A tyrosine on a strand of the target, a bacterial DUF1842 domain-containing protein, is the landmark of this site, and the starting nanobody gathers side chains from CDR1 and CDR3 around its ring. All structures and effects described here come from computation, not from experiment.

Target sequence: MSTQSNLAGAYLAQGTIGNVGMPGAPIVHFSFVVVPSQHKVSGAVQITQATENGNYSGQVTGTLYATGLGNVTQIVAVKGTIHSEGVMPIEIPFEAHLAIDGSWNGTGGFSYANTHVESVPVTSK

Starting nanobody: EVQLVESGGGLVQPGGSLTLSCAASGFTVSDALMAWYRQAPGKKRELVAGILGEHFRFYMDSVKGRFTISRDNAKNSVYLQMNSLRAEDTAVYYCARIDPGDSDSGNNHHWGQGTLVTVSS

Predicted complex (target, then binder):
Amino acid sequence: MSTQSNLAGAYLAQGTIGNVGMPGAPIVHFSFVVVPSQHKVSGAVQITQATENGNYSGQVTGTLYATGLGNVTQIVAVKGTIHSEGVMPIEIPFEAHLAIDGSWNGTGGFSYANTHVESVPVTSK
Amino acid sequence: EVQLVESGGGLVQPGGSLTLSCAASGFTVSDALMAWYRQAPGKKRELVAGILGEHFRFYMDSVKGRFTISRDNAKNSVYLQMNSLRAEDTAVYYCARIDPGDSDSGNNHHWGQGTLVTVSS
């Protein structure tokens, strides 16, 4: 659960981006340290997909934008490098965008390798 | 100097359509988080729609399926296509660039001067 901005500290945001429960869908599992006063987000992503060699993990950094009132109160954009999980991991670029409320629920998308996913749920853990 | 100039507002009947335009100067719109806000009389300004990067577009629930945000990078402009307009959509519409930052200060937005949309029968 994210802390309110009046606490001024870094907080942990965890969740998923993707259509959880849809067979074969790639799911990004994120664990981000968020520093709102510096508009910074950083942390780990793990991508799972029920296909051969469909799993990746890596680190990302990015930016937080406050958008105001409504269902979307913040936008998060992160980029980084992920690597395939396995004997010979390869490194590839990764990016993601989240349009979320203060509890980190909303919609988002991501891209890596030949995969591009948009307009999927962001769900906090 | 960042400038945002909205146009395309006007009087329209319920069920009608309008396209709002936002011409930007002083920065490249494709590098920024761009958004449309609106403010009805006596109400707080509220986010309507936003666009970030090549693929990310988002909308408030009440306009989903009726409004479409888009960007023309060659013209350095952002658009809001508004269809199936309702009386509740009557407001001054503002184009904004949103910079990284904390919403509590309000300093992270660059605003245009606004364009009035009136939906009236």

That tyrosine, Tyr65, meets binder Leu33, Ile98 and Pro100. Binder Gly101 forms backbone hydrogen bonds with the flanking target residues Leu64 and Ala66, while CDR2 covers target Ile75, His97 and Ala99. The framework lies against the target loop from Thr67 to Val72. Each trial mutates the incumbent, the best binder so far.

Trial 1 changes CDR3 Pro100 to Phe and Asn108 to Met. The proline rests on target His39, Thr63 and Tyr65, and the asparagine hydrogen-bonds to the target's Ala66 backbone. The pair is predicted to be severely damaging, and no reliable pose emerges. Phenylalanine may be too bulky for the proline's niche, and methionine cannot donate the amide's hydrogen bond.

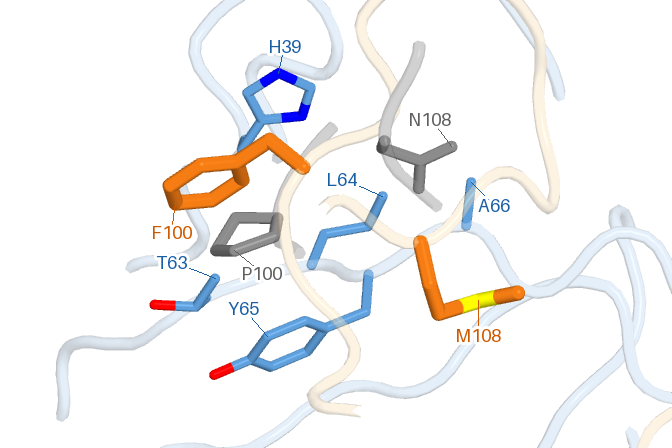
Pro100 to Phe and Asn108 to Met near target His39, Tyr65 and Ala66, with old side chains gray, new ones orange and target residues blue. Each close-up shows one of several predicted models, with close polar atoms joined by dashes; the text counts only contacts that most of the models share.

Trial 2 pairs Phe56 to Leu in CDR2 with Asp99 to Leu in CDR3. Phe56 covers target His97, Leu98, Ala99 and Gly108, while Asp99 grazes Tyr65. The mutations are predicted to be tolerated, without gain, and are not kept. Leu56 meets target Ile75, His97 and Ala99, so it may preserve enough hydrophobic cover, although binder Asn108 loses its hydrogen bond.

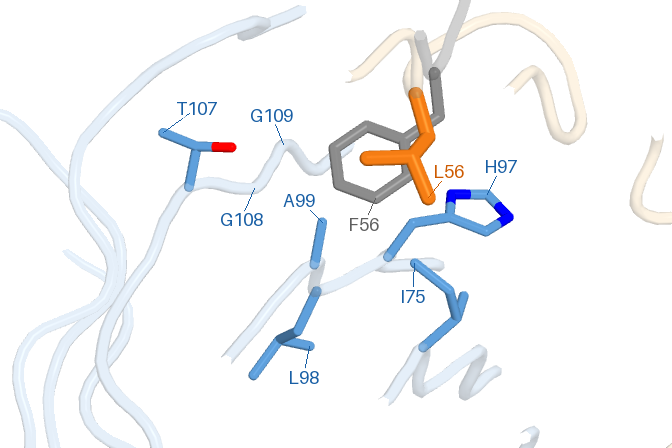
Phe56 to Leu beside target Ile75, His97 and Ala99.

Trial 3 tries Leu33 to Tyr and Phe56 to Trp. Leu33 lies against target Tyr65 and Ile75, and Phe56 on the His97 patch. The variant comes out behind in the prediction. Tyr33 keeps the leucine's partners, Trp56 touches target Ile75 and His97, and binder His109 gains a hydrogen bond to the target's Thr67 backbone. The larger rings may fit less comfortably.

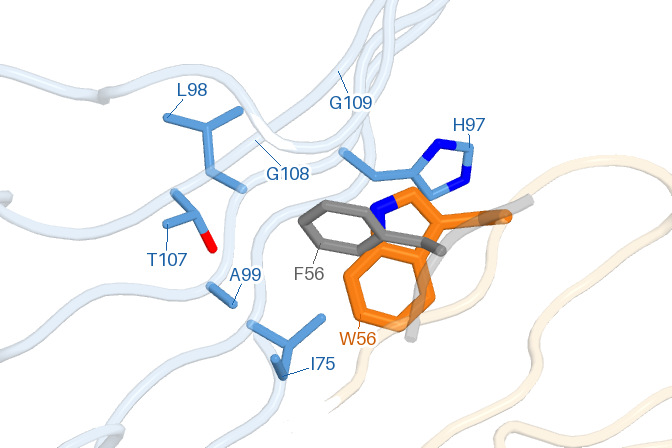
Phe56 to Trp with target Ile75, His97, Leu98 and Ala99.

Trial 4 changes Gly101 to Ser and Asp102 to Gly in CDR3. Gly101 pairs with the target backbone at Leu64 and Ala66, and Asp102 only brushes target Ser5 and Ala66. This is predicted to be advantageous, and both mutations enter the incumbent. Ser101 retains the backbone bonds, Gly102 skims target Pro36, His39 and Leu64, and binder Leu47 gains contact with target Thr67. Moving the flexible glycine along, or shedding a charge, may help the loop settle.

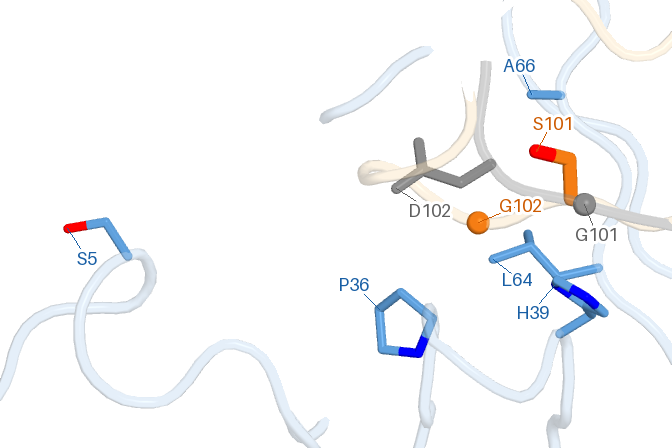
Gly101 to Ser and Asp102 to Gly near target Pro36, Leu64 and Ala66.

Trial 5 combines Phe56 to Lys with Ser101 to Gly. In the new incumbent, Phe56 leans on target Ile75 and His97, and Ser101 bonds to Leu64 and Ala66. The prediction puts the variant far behind. Gly101 keeps the backbone bonds, but Lys56 touches only target His97. A charge probably suits this partly hydrophobic patch poorly, though losing the serine may also matter.

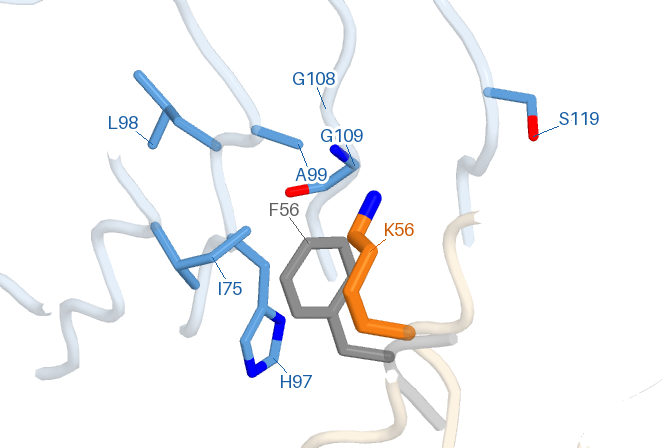
Phe56 to Lys beside target Ile75, His97 and Ala99.

Trial 6 makes Ser101 to Val and His109 to Asp in CDR3. The serine pairs with target Leu64 and Ala66, and the histidine hydrogen-bonds to the Thr67 backbone. Together they are predicted to be damaging. Val101 makes wider contact but trades its bond with target Ala66 for bonding to His39. Asp109 only grazes target Ala66, and binder Asn108 lets go of it. Added packing apparently does not repay the lost hydrogen bonds.

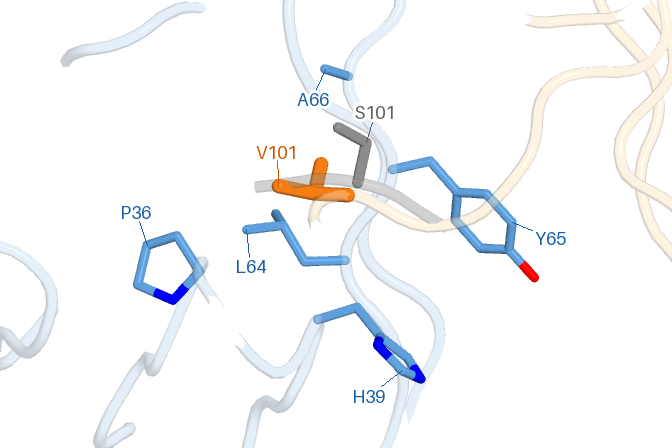
Ser101 to Val among target Pro36, His39, Leu64 and Ala66.

Trial 7 joins Phe56 to Trp with Asp104 to Tyr. Phe56 sits on target Ile75 and His97, whereas Asp104 in CDR3 has no steady partner. This design comes out behind in the prediction. Trp56 adds target Leu98 and Ala99, and Tyr104 reaches Ser5 and Pro36, yet binder Ser101 and Asn108 both lose their bonds to target Ala66. The new packing may pull CDR3 out of register.

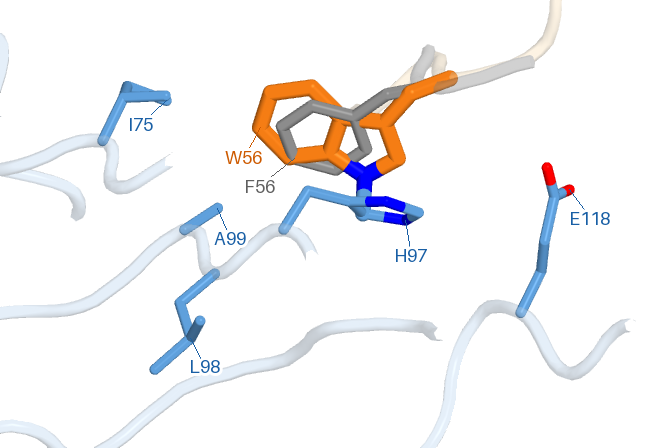
Phe56 to Trp near target Ile75, His97, Leu98 and Ala99.

Trial 8 changes Leu33 to Ile and Phe56 to His. Both original residues touch target Ile75, with the leucine also on Tyr65 and the phenylalanine on His97. The predicted effect is damaging. Ile33 keeps the same partners, while His56 hydrogen-bonds to target His97 but leaves Ile75. Binder Arg57 gains a salt bridge to target Glu118, and binder His109 a bond to target Ala66. However, binder Ser101 and Asn108 lose their bonds to the target strand, which plausibly outweighs these gains.

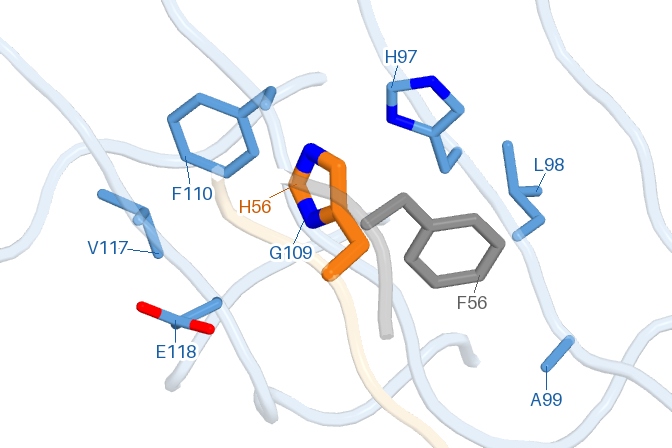
Phe56 to His with target His97, Ala99 and Glu118.

Trial 9 tests Phe56 to Thr and Gly102 to Phe. Phe56 covers target Ile75 and His97, and Gly102 lightly touches Pro36, His39 and Leu64. The pair falls far behind in the prediction. Thr56 retains only target His97, and Phe102 rests on Pro36. Threonine is probably too short to span its patch, and the loop may miss glycine's flexibility.

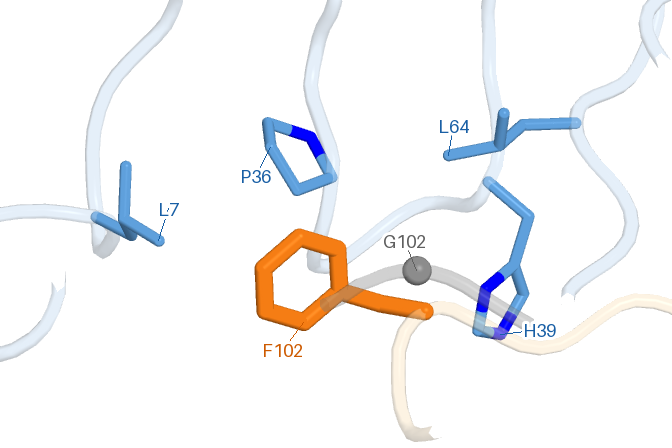
Gly102 to Phe beside target Pro36, His39 and Leu64.

Trial 10 brings His55 to Leu and Pro100 to His. His55 in CDR2 has only glancing contacts, including target His97, His116 and Glu118, while Pro100 nestles against target His39, Thr63 and Tyr65. The change is predicted to be strongly damaging. The binder cannot be placed with confidence, so its contacts are unknown, but loss of the closely packed proline seems the likelier cause.

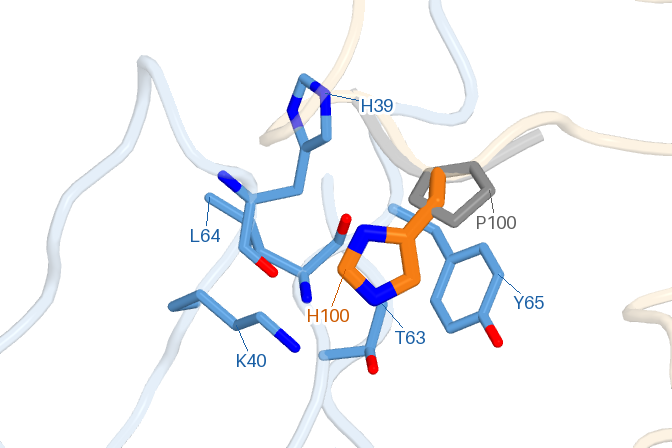
Pro100 to His, with the variant laid onto the earlier design's pose, near target His39, Thr63 and Tyr65.

Trial 11 changes Leu33 to Glu and Ile98 to Trp. Both original residues press on target Tyr65, and the leucine also on Ile75. The variant comes out about level in the prediction, so the incumbent stays. Glu33 keeps those partners, and Trp98 spans target Tyr65, Thr67 and Ile75. The pose shifts: among other changes, binder Gly53 gains a hydrogen bond to target His97, while binder Ser101 loses its bond to target Leu64. Gains and losses may cancel.

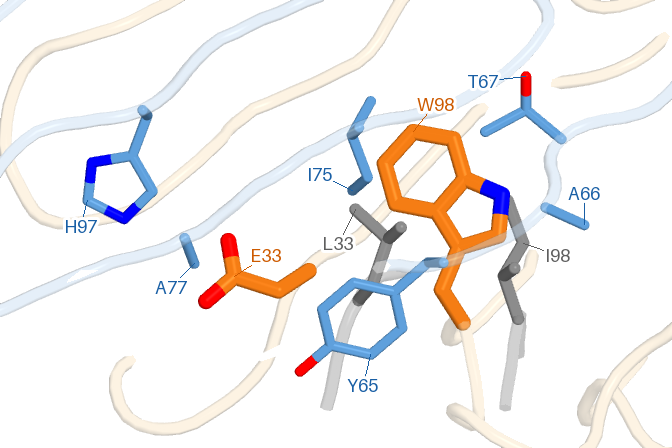
Ile98 to Trp and Leu33 to Glu around target Tyr65, Thr67 and Ile75.

Trial 12 makes Phe56 to Ile and Phe58 to Ala. These CDR2 rings share target Ile75, and the first also touches His97. Replacing both is predicted to be severely damaging, with no dependable pose. Removing so much hydrophobic surface probably leaves the patch poorly covered.

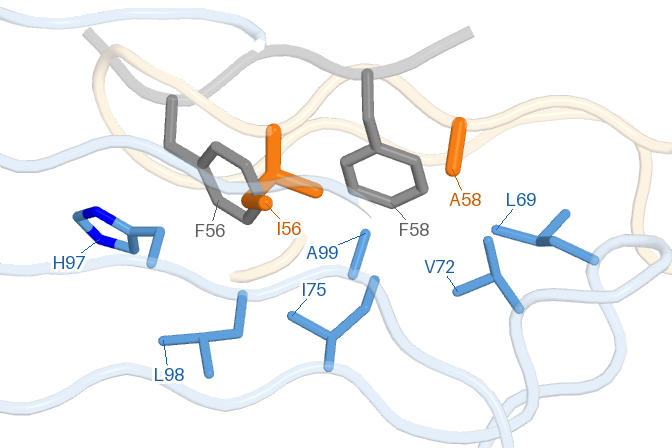
Phe56 to Ile and Phe58 to Ala near target Val72, Ile75 and His97.

Trial 13 couples Asp99 to Glu with Pro100 to Phe. The aspartate skims target Tyr65, and the proline fits against His39, Thr63 and Tyr65. The prediction leaves this variant far behind, and its placement is uncertain. The mutation shared with trial 1 suggests that proline's compact ring, or its restraint on the backbone, matters here.

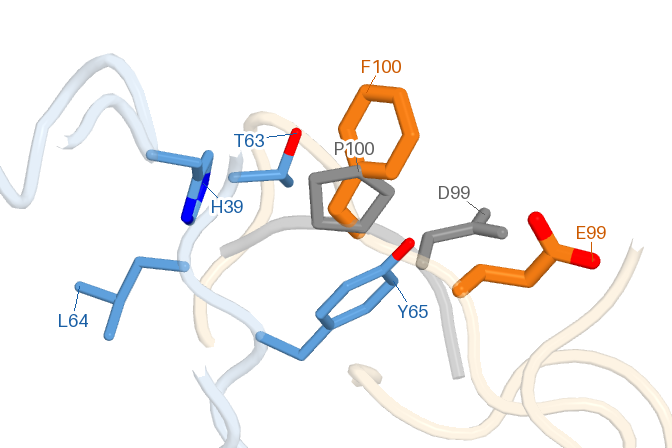
Pro100 to Phe and Asp99 to Glu beside target His39, Thr63 and Tyr65.

Trial 14 changes Leu52 to Phe and His55 to Gln in CDR2. Leu52 contacts target His97, and His55 brushes the surface around His116 and Glu118. The mutations are predicted to be damaging. Phe52 adds target Ala77 and Gln55 settles on Glu118, but binder Leu47 and Asn108 lose their holds on target Thr67 and Ala66, respectively. Extra bulk in CDR2 may disturb the seating elsewhere.

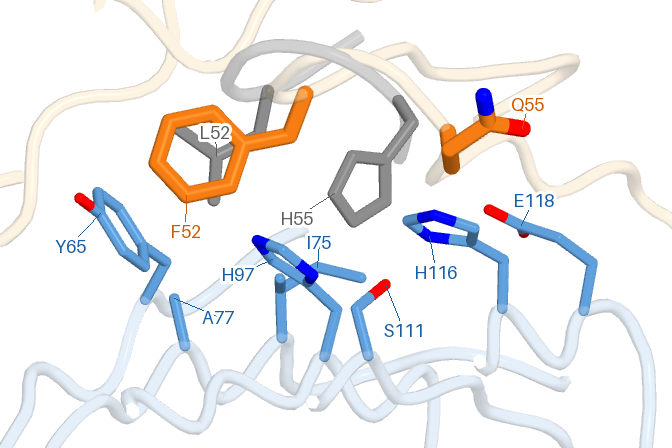
His55 to Gln and Leu52 to Phe with target Ala77, His97 and Glu118.

Trial 15 tries Phe56 to Arg and Pro100 to Ser. The phenylalanine covers target Ile75 and His97, and the proline His39, Thr63 and Tyr65. Heavy damage is predicted, and no trustworthy pose results. Charge on the CDR2 patch and a looser CDR3 could each contribute.

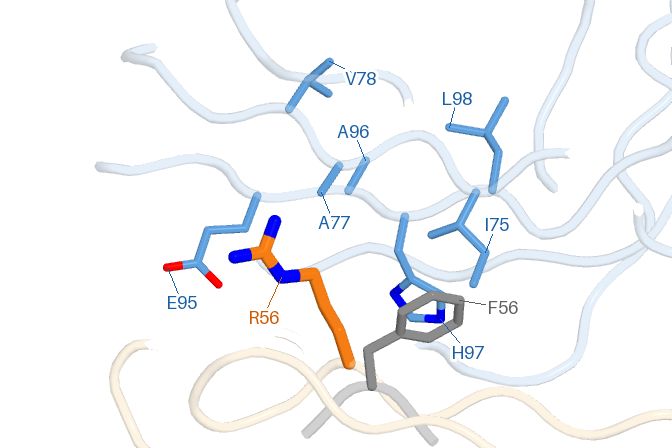
Phe56 to Arg near target Ile75, Glu95 and His97.

Trial 16 combines Asp99 to Glu with Asp104 to Tyr. Asp99 grazes target Tyr65, and Asp104 makes no lasting contact. The variant comes out ahead in the prediction and becomes the incumbent. Glu99 remains peripheral, while Tyr104 lies along target Ala66, Thr67 and Gly68. Binder Pro100 and Ser101 gain hydrogen bonds to target His39 and Ala66, respectively, though binder Asn108 loses its own. The tyrosine's packing is a plausible reason, but it sits elsewhere in trial 7, so any benefit seems to depend on context.

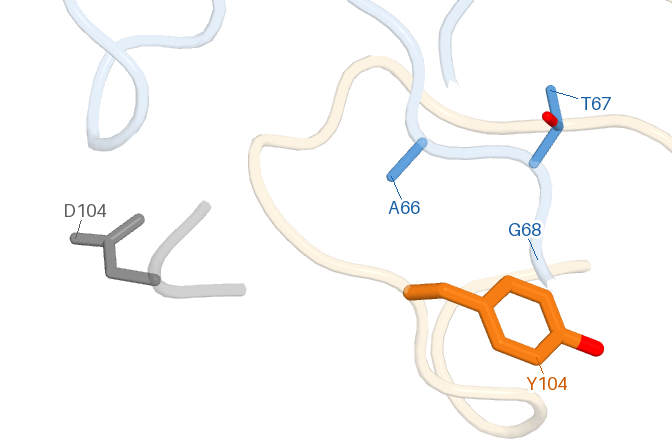
Asp104 to Tyr, with the old binder laid onto the variant's pose, beside target Ala66, Thr67 and Gly68.

The best design overall carries Asp99 to Glu, Gly101 to Ser, Asp102 to Gly and Asp104 to Tyr. It comes out far ahead of the start in the prediction, with moderate confidence in its modelled interface.

Final nanobody: EVQLVESGGGLVQPGGSLTLSCAASGFTVSDALMAWYRQAPGKKRELVAGILGEHFRFYMDSVKGRFTISRDNAKNSVYLQMNSLRAEDTAVYYCARIEPSGSYSGNNHHWGQGTLVTVSS

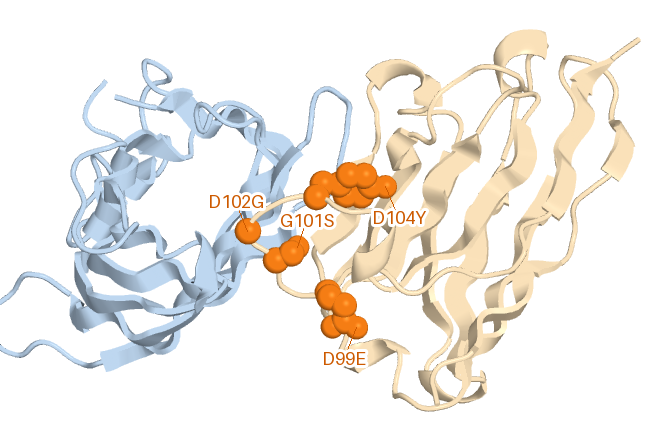
The final complex, with the target pale blue, the binder pale orange and side chains that differ from the start as orange spheres.

The predictions favor a binder whose CDR3 follows the target strand around Tyr65, with proline at 100, serine at 101 pairing with target Leu64 and Ala66, glycine at 102, and tyrosine at 104 accompanied by glutamate at 99. They also favor hydrophobic cover over target Ile75 and His97 from binder Phe56 and Phe58, with leucine tolerated at 56. Binder Leu33 and Ile98 enclose target Tyr65, though glutamate and tryptophan together are tolerated there, and framework Tyr37, Lys44, Leu47 and Asp61 hold the adjoining target loop. Because all mutations come in pairs, these preferences for single positions are inferences. The predictions argue against replacing Pro100, putting polar, charged or oversized residues at 56, removing both CDR2 phenylalanines, and adding contacts at the expense of CDR3's backbone pairing with the target.